A binder for the small ribosomal subunit protein bS6 of Sulfurimonas denitrificans faced a mixed chemical problem. The site combined β-strands bearing both hydrophobic and charged side chains with a tail that ran from greasy residues into a string of acids. Every binding effect described here, like every structure, came from a prediction model and was not tested in a laboratory.

The target sequence was: MRNYENLVIVKPTLTAEEIQANISAIEEIITSNGGEIAARDAMGMRKLAYPLGKNERGYFHVIYYSVDPSAISEIERRFRINEELLRFVTIKYDTNREVTAWNQLVQKAQKKATQPAGEAKVEEVVIPAALEEDEEE

The starting nanobody was: EVQLVESGGGLVQTGDSLRLSCAASGSVLNDRIVAWFRQAPGKQRELVARVSRSDRTTYADFAKVRFTISRDTAKQTVYLQMSSLRPEDTAVYYCAVRVIDFAYWGQGTQVTVSS

In silico complex, binder last:
Amino acid sequence: MRNYENLVIVKPTLTAEEIQANISAIEEIITSNGGEIAARDAMGMRKLAYPLGKNERGYFHVIYYSVDPSAISEIERRFRINEELLRFVTIKYDTNREVTAWNQLVQKAQKKATQPAGEAKVEEVVIPAALEEDEEE
Amino acid sequence: EVQLVESGGGLVQTGDSLRLSCAASGSVLNDRIVAWFRQAPGKQRELVARVSRSDRTTYADFAKVRFTISRDTAKQTVYLQMSSLRPEDTAVYYCAVRVIDFAYWGQGTQVTVSS
Repeated sequence: MRNYENLVIVKPTLTAEEIQANISAIEEIITSNGGEIAARDAMGMRKLAYPLGKNERGYFHVIYYSVDPSAISEIERRFRINEELLRFVTIKYDTNREVTAWNQLVQKAQKKATQPAGEAKVEEVVIPAALEEDEEE
Repeated sequence: EVQLVESGGGLVQTGDSLRLSCAASGSVLNDRIVAWFRQAPGKQRELVARVSRSDRTTYADFAKVRFTISRDTAKQTVYLQMSSLRPEDTAVYYCAVRVIDFAYWGQGTQVTVSS
């Protein structure tokens, strides 16, 4: 078992109910492959620095989980075929220092979920020109 | 979400060297664009140094000779080695990494260079 974070970006044209249904389906992909979900962070709707297809916005959601590393290929394969998922990234927390950080992130996300929701600032996705893709890749 | 933590800043004298570190909470620095920026009071945030996905480096003119960016993927840390520091290098230094269509930023570390 290793510790992971998935950042997923879901289509913005879905209703709130449809977004939650898709998030639940994404989580089921993780759990059906033996993953254990530790925490979630609903980051919400954000404007993208670049359109993804026709979408200029996306719903950002973070999932913290543990799973046998052998399951990651199948989890990502199922994510890639999900038409409602605009993007995903899988981040591994492997070294002792990284596992400590992952535990802290899980605790922070768990605390956020149990506190009354305050009005969150809309996070603007800003990518400086220096971080834009170049012709190298 | 991934966290970036800068360290190594402080008060130094003209001509001194400093090494800034930027540690990522997870394995996020492989094959990604990473950069150091700085912001002096009353000025806009500006690029200092950048490393591309293929480890090609780019520097601002003021940094080309005196500063070196490097990446240690085993430690998930990016460094900025600064030498021959001058009072005009005084600023808060930030690291950033591009992940897909999102950028993670550190909180910054203060560098102050006295004459």

Residues are numbered sequentially along each chain, without an antibody numbering scheme.

## Mutant 1: S54K, R98K, V99I

The binder's Ser54 grazed the target's acidic tail, Arg98 lay against target Tyr50, Ile127 and Leu131, and Val99 met target Val89. With these swaps, the predicted hold was weaker. Lys98 gained a salt bridge to target Glu132 but left Tyr50 and Ile127, perhaps a poor trade. Ile99 kept its partner, and Lys54 made little contact.

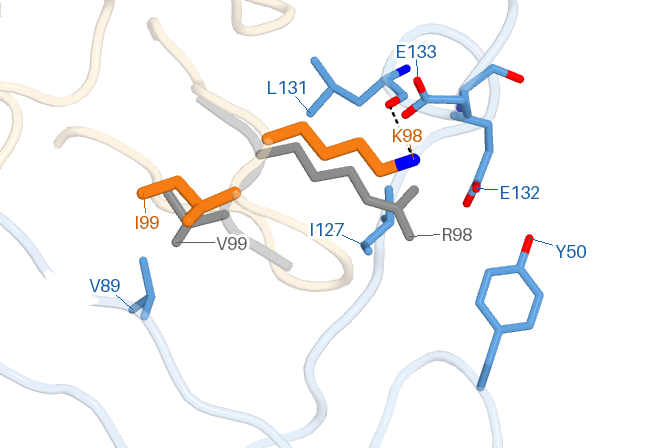
R98K and V99I near target Tyr50, Val89 and Glu132, with old side chains gray, new ones orange and target residues blue. Only one of the repeated predictions is pictured each time, with dashes for its possible hydrogen bonds; some don't hold up in repeat predictions, and the text doesn't count them.

## Mutant 2: R56I, V99I

In CDR2, Arg56 rested on target Glu136, while Val99 in CDR3 touched target Val89. Predicted binding went down. Ile56 found no steady partner, and Ile99 still met Val89. Removing a positive charge near the acidic tail may have hurt, although V99I, shared with the previous mutant, was also suspect.

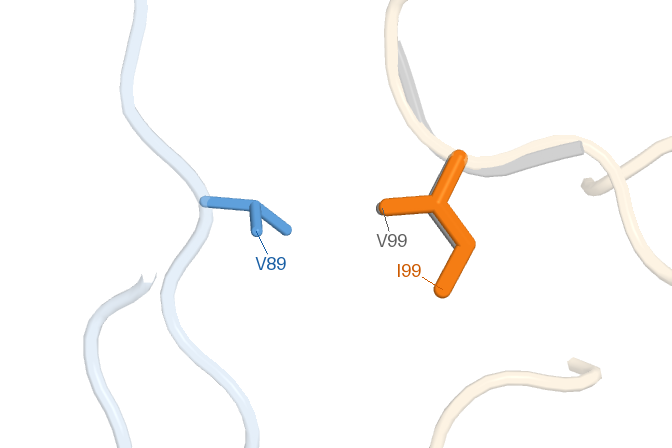
V99I beside target Val89.

## Mutant 3: S54K, R56K

The binder's Ser54 skimmed target Glu136 and Glu137, and Arg56 leaned on Glu136. The computed verdict was essentially no change. Lys54 settled against Glu137, which Lys56 only brushed, so extra positive charge here seemed to offer little. The starting design remained the running best.

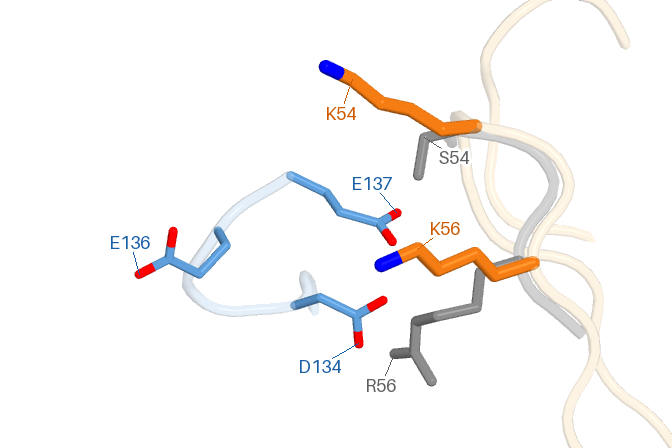
S54K and R56K near target Asp134, Glu136 and Glu137.

## Mutant 4: V99Y, Y104F

The binder's Val99 sat on target Val89, and Tyr104 lightly touched target Glu5 and Leu7. The pair gave a much worse predicted binder, with no reliable placement on the target. A tyrosine ring may have been too large against the strand, but the lost hydroxyl at 104 could also have mattered.

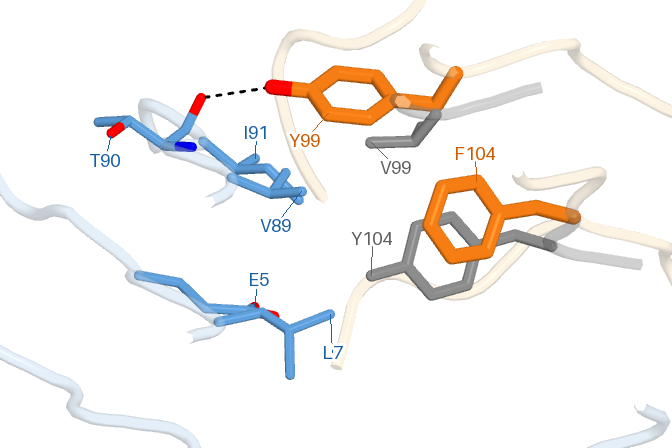
V99Y and Y104F near target Glu5, Leu7 and Val89.

## Mutant 5: R50S, F102E

The binder's Arg50 hydrogen-bonded to the backbone of target Ala130 and Glu132 and paired with Asp134; Phe102 lay on target Phe60 and Val125. Set against the running best, this mutant was predicted to bind far more weakly, and its position was uncertain. Serine probably could not reach arginine's partners, while glutamate would have brought charge onto a hydrophobic patch.

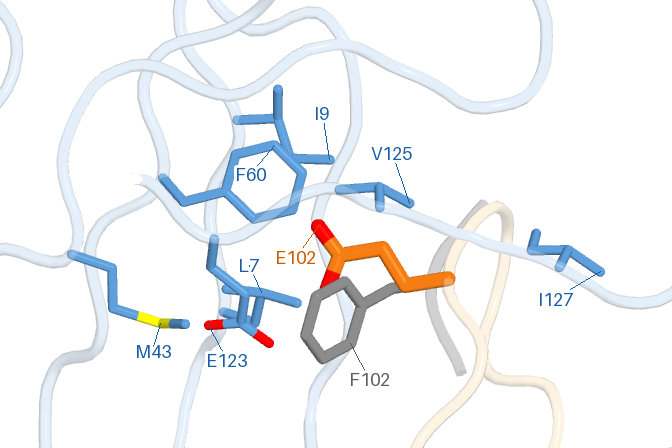
F102E, overlaid on the earlier pose, near target Phe60 and Val125.

## Mutant 6: I33N, D101L

The binder's Ile33 contacted target Leu131 and Glu133, and Asp101 contacted target Leu52. The mutant suffered a large loss in predicted affinity, leaving no trustworthy complex to inspect. Asparagine may have suited Leu131 poorly, and leucine removed a negative charge near target Arg87.

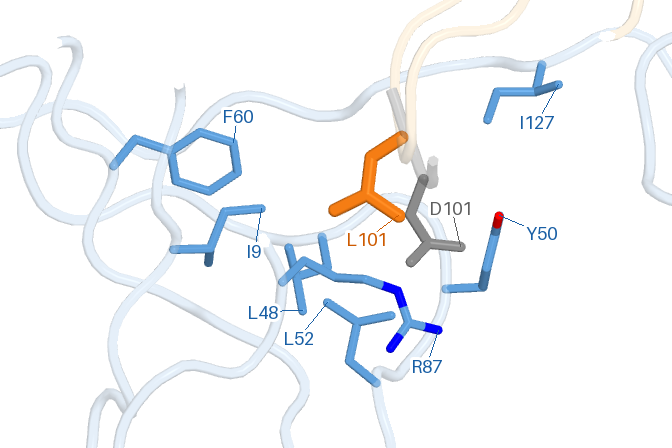
D101L near target Tyr50, Leu52 and Arg87.

## Mutant 7: I33K, A96W, D101L

The binder's Ile33 and, marginally, Ala96 touched target Leu131, while Asp101 met target Leu52. The modelled hold was far weaker, and no binding mode was convincing. Charge or bulk beside Leu131 could have been responsible, as could the missing acid at 101.

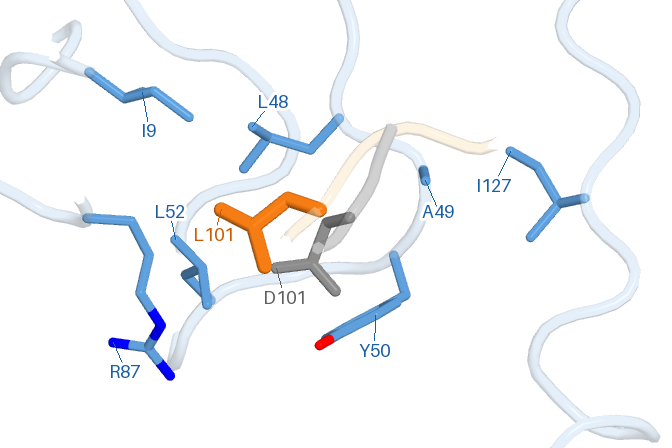
D101L among target Ile9, Leu52 and Arg87.

## Mutant 8: R56S, F102W

The binder's Arg56 lay along target Glu136, and Phe102 covered target Phe60 and Val125. Predicted binding fell steeply, with no dependable pose. Tryptophan was still hydrophobic but may have outgrown the space; the simultaneous loss of charge at 56 prevented a firm assignment.

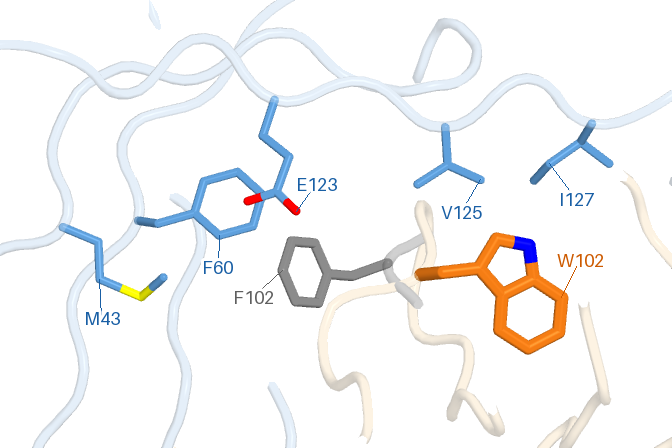
F102W near target Met43, Phe60 and Val125.

## Mutant 9: R53K, R56K, D101E

The binder's Arg53 paired with target Glu133 and touched Glu137, Arg56 met target Glu136, and Asp101 met target Leu52. The computed verdict was an improvement, and this became the running best. Glu101 retained Leu52, added target Ile9 and formed a salt bridge with target Arg87, plausibly because its extra methylene extended its reach. Lys53 kept the Glu133 bridge and added a backbone hydrogen bond to Glu137, whereas Lys56 had no steady contact. No swap could be credited alone.

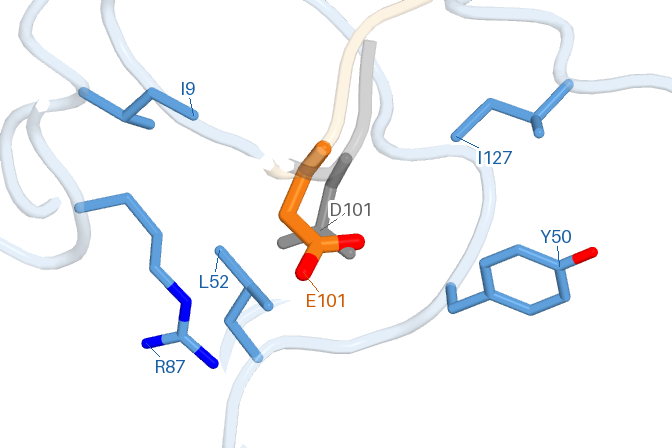
D101E near target Ile9, Leu52 and Arg87.

## Mutant 10: I33K, E101Y, Y104F

The binder's Ile33 rested on target Leu131 and Glu133, Glu101 bridged to target Arg87, and Tyr104 grazed target Glu5 and Leu7. The result was a far poorer predicted binder that could not be placed confidently. Tyrosine could not have supplied the salt bridge, but both other swaps had also appeared in mutants that fared badly.

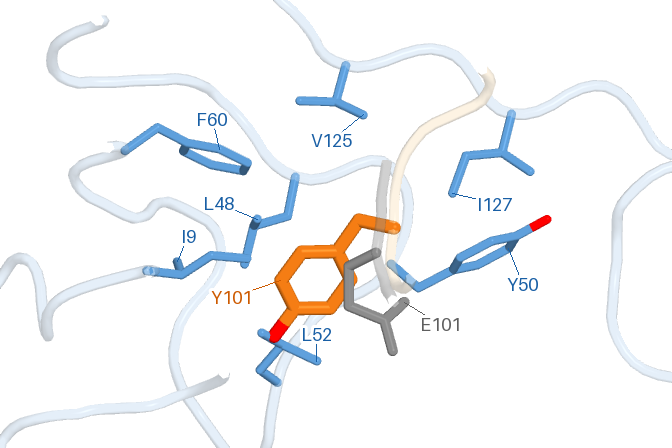
E101Y, overlaid on the earlier pose, near target Ile9, Tyr50 and Leu52.

## Mutant 11: I33V, F102M

The binder's Ile33 touched target Leu131 and Glu133, and Phe102 touched target Met43, Phe60 and Val125. Compared with the running best, this mutant was predicted to bind far more strongly, and it was carried forward. Val33 kept both partners, and Met102 kept Phe60 and Val125. The binder's Lys53 and Arg98 now packed against target Glu133, and Ala103 against target Ile127. Slimmer hydrophobic side chains may have let the tail settle closer, though their separate contributions were unknown.

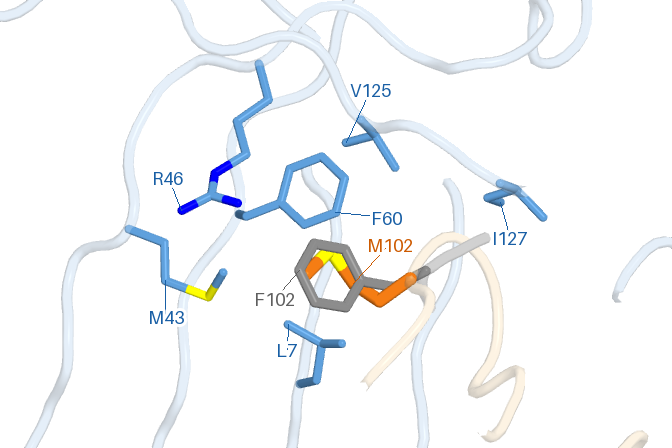
F102M near target Met43, Phe60 and Val125.

## Mutant 12: G26L, S27D

In CDR1, Gly26 skirted target residues Ile91 to Tyr93 and Glu98, while Ser27 hydrogen-bonded to the backbone of target Lys92. Predicted affinity dropped sharply, and the pose became uncertain. Replacing glycine may have distorted the backbone pairing, and aspartate may have been repelled by Glu98.

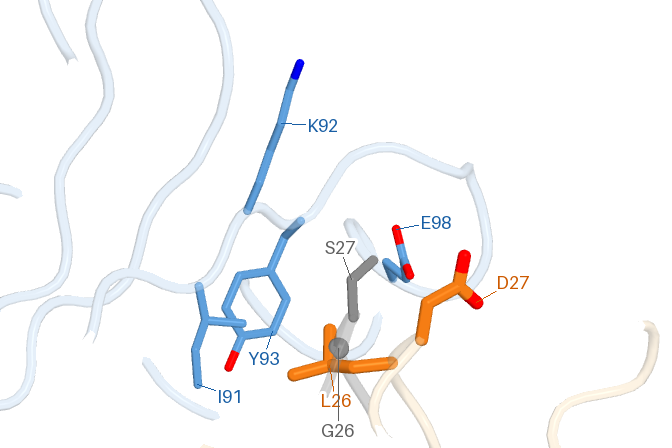
G26L and S27D near target Lys92, Tyr93 and Glu98.

## Mutant 13: G26Y, S27R, Y104M

The binder's Gly26 and Ser27 ran beside target Lys92, and Tyr104 just reached target Leu7. The predicted hold was much weaker, with no credible arrangement of the complex. Since opposite charges at 27 had both fared badly, crowding or the loss of glycine seemed likelier than charge alone, although Y104M complicated the comparison.

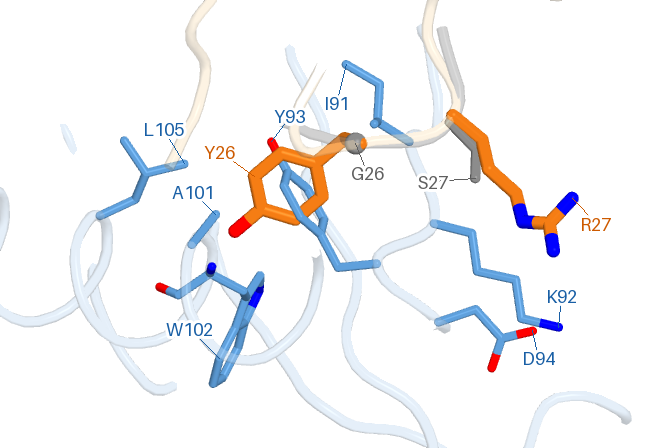
G26Y and S27R, overlaid on the earlier pose, near target Ile91, Lys92 and Tyr93.

## Mutant 14: A96D, E101R, Y104F

The binder's Ala96 and Tyr104 brushed target Leu131 and Leu7, respectively. Glu101 lay against target Ile9 and Leu52, hydrogen-bonded to Tyr50 and paired with Arg87. Computed binding went down heavily, and no firm pose emerged. Arginine would probably have repelled Arg87, while aspartate would have placed charge beside a leucine.

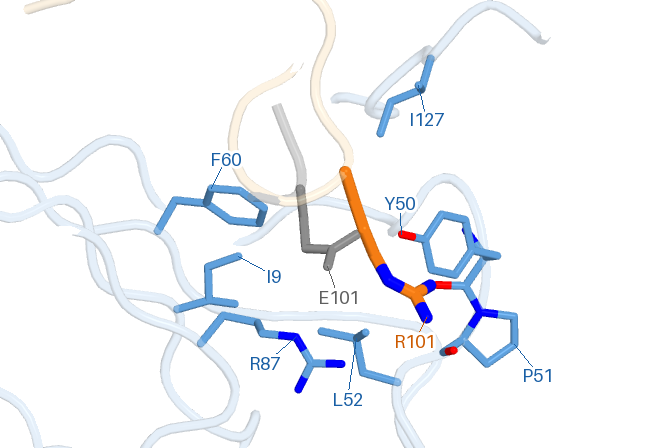
E101R, overlaid on the earlier pose, near target Tyr50, Leu52 and Arg87.

## Mutant 15: V33I, E101W

The binder's Val33 met target Leu131 and Glu133, and Glu101 held target Tyr50 and Arg87. The predicted verdict was severe impairment. Trp101 spread across target Leu48, Tyr50, Leu52, Phe60 and Arg87 and hydrogen-bonded to the Tyr50 backbone, but the salt bridge was gone. Ile33 kept its partners, yet the binder's Lys53 and Arg98 no longer packed against Glu133. Broader contact at 101 apparently did not compensate for losing the acid, restoring bulk at 33, or both.

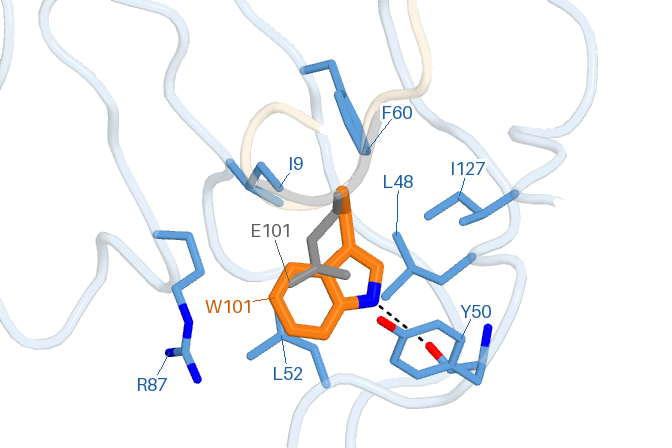
E101W among target Leu48, Tyr50, Leu52, Phe60 and Arg87.

## Mutant 16: S27Y, A96W, V97P

The binder's Ser27 bonded to the backbone of target Lys92, while Ala96 and Val97 lay at the edge of target Leu131. These swaps made a much worse predicted binder whose placement was unresolved. Either large ring could have crowded the interface, and proline could have bent the base of CDR3.

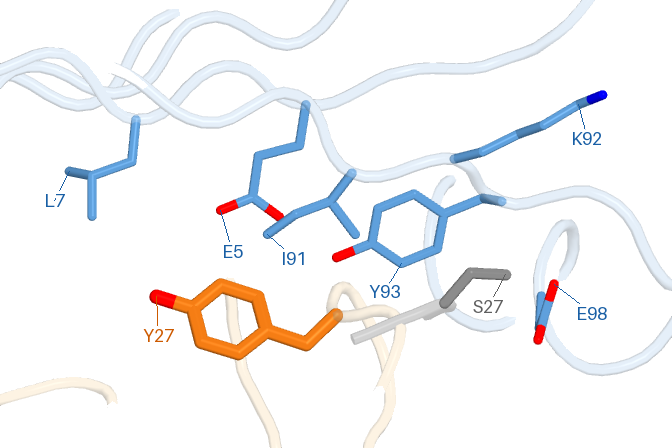
S27Y, overlaid on the earlier pose, near target Lys92, Tyr93 and Glu98.

## Mutant 17: A35E, R98L, I100Y

The binder's Ala35 grazed target Leu131, and Arg98 hydrogen-bonded to target Tyr50 and the Leu131 backbone. Ile100 nestled among target Leu7, Ile9, Arg87, Phe88 and Val89. Against the running best, this mutant was predicted to be far weaker and had no reliable pose. Leucine lacked arginine's hydrogen-bonding groups, tyrosine may have overfilled the site, and glutamate brought charge near Leu131; any could have contributed.

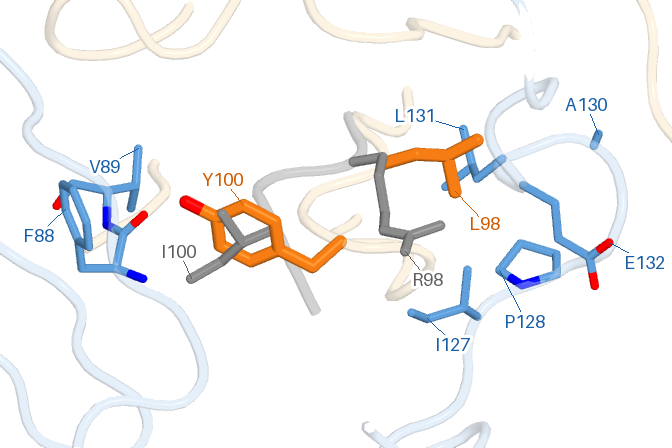
R98L and I100Y, overlaid on the earlier pose, near target Phe88, Val89 and Leu131.

## What the target asked of a binder

The best design overall was mutant 11, carrying I33V, R53K, R56K, D101E and F102M. Its interface was confidently modelled, and its predicted binding far exceeded that of the start.

Its sequence was: EVQLVESGGGLVQTGDSLRLSCAASGSVLNDRVVAWFRQAPGKQRELVARVSKSDKTTYADFAKVRFTISRDTAKQTVYLQMSSLRPEDTAVYYCAVRVIEMAYWGQGTQVTVSS

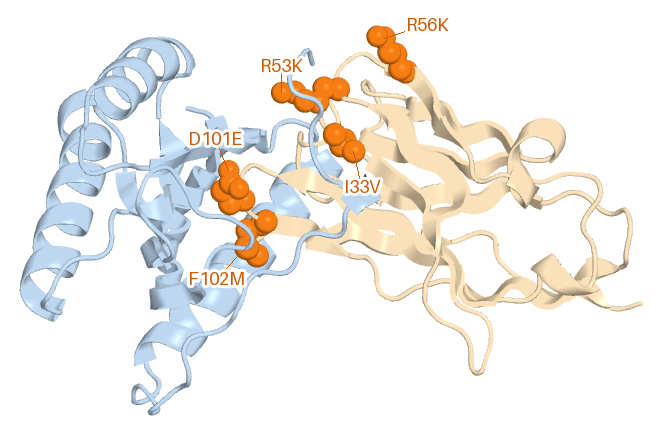
The final complex, with the target pale blue, the binder pale orange and side chains that differ from the start as orange spheres.

The predictions favored a CDR3 with modest hydrophobic side chains: Val99 and Ile100 on the target's strands, and Met102 against target Phe60 and Val125. Between them, Glu101 supplied an acid long enough to reach target Arg87. Along the target's tail, the binder's Val33, Phe37, Leu47 and Trp105 provided nonpolar contacts, Arg50 and Arg98 bonded to the backbone, and Lys53 paired with Glu133. The binder's small Gly26 and Ser27 accompanied backbone pairing at target Lys92.

Because swaps always came in groups, the warnings applied to combinations. The predictions disfavored mutants with bulky residues at binder positions 26 and 27, larger rings at 99, 100 or 102, polar or charged residues facing target Leu131 from 33, 35 or 96, and any replacement that removed the acid at 101.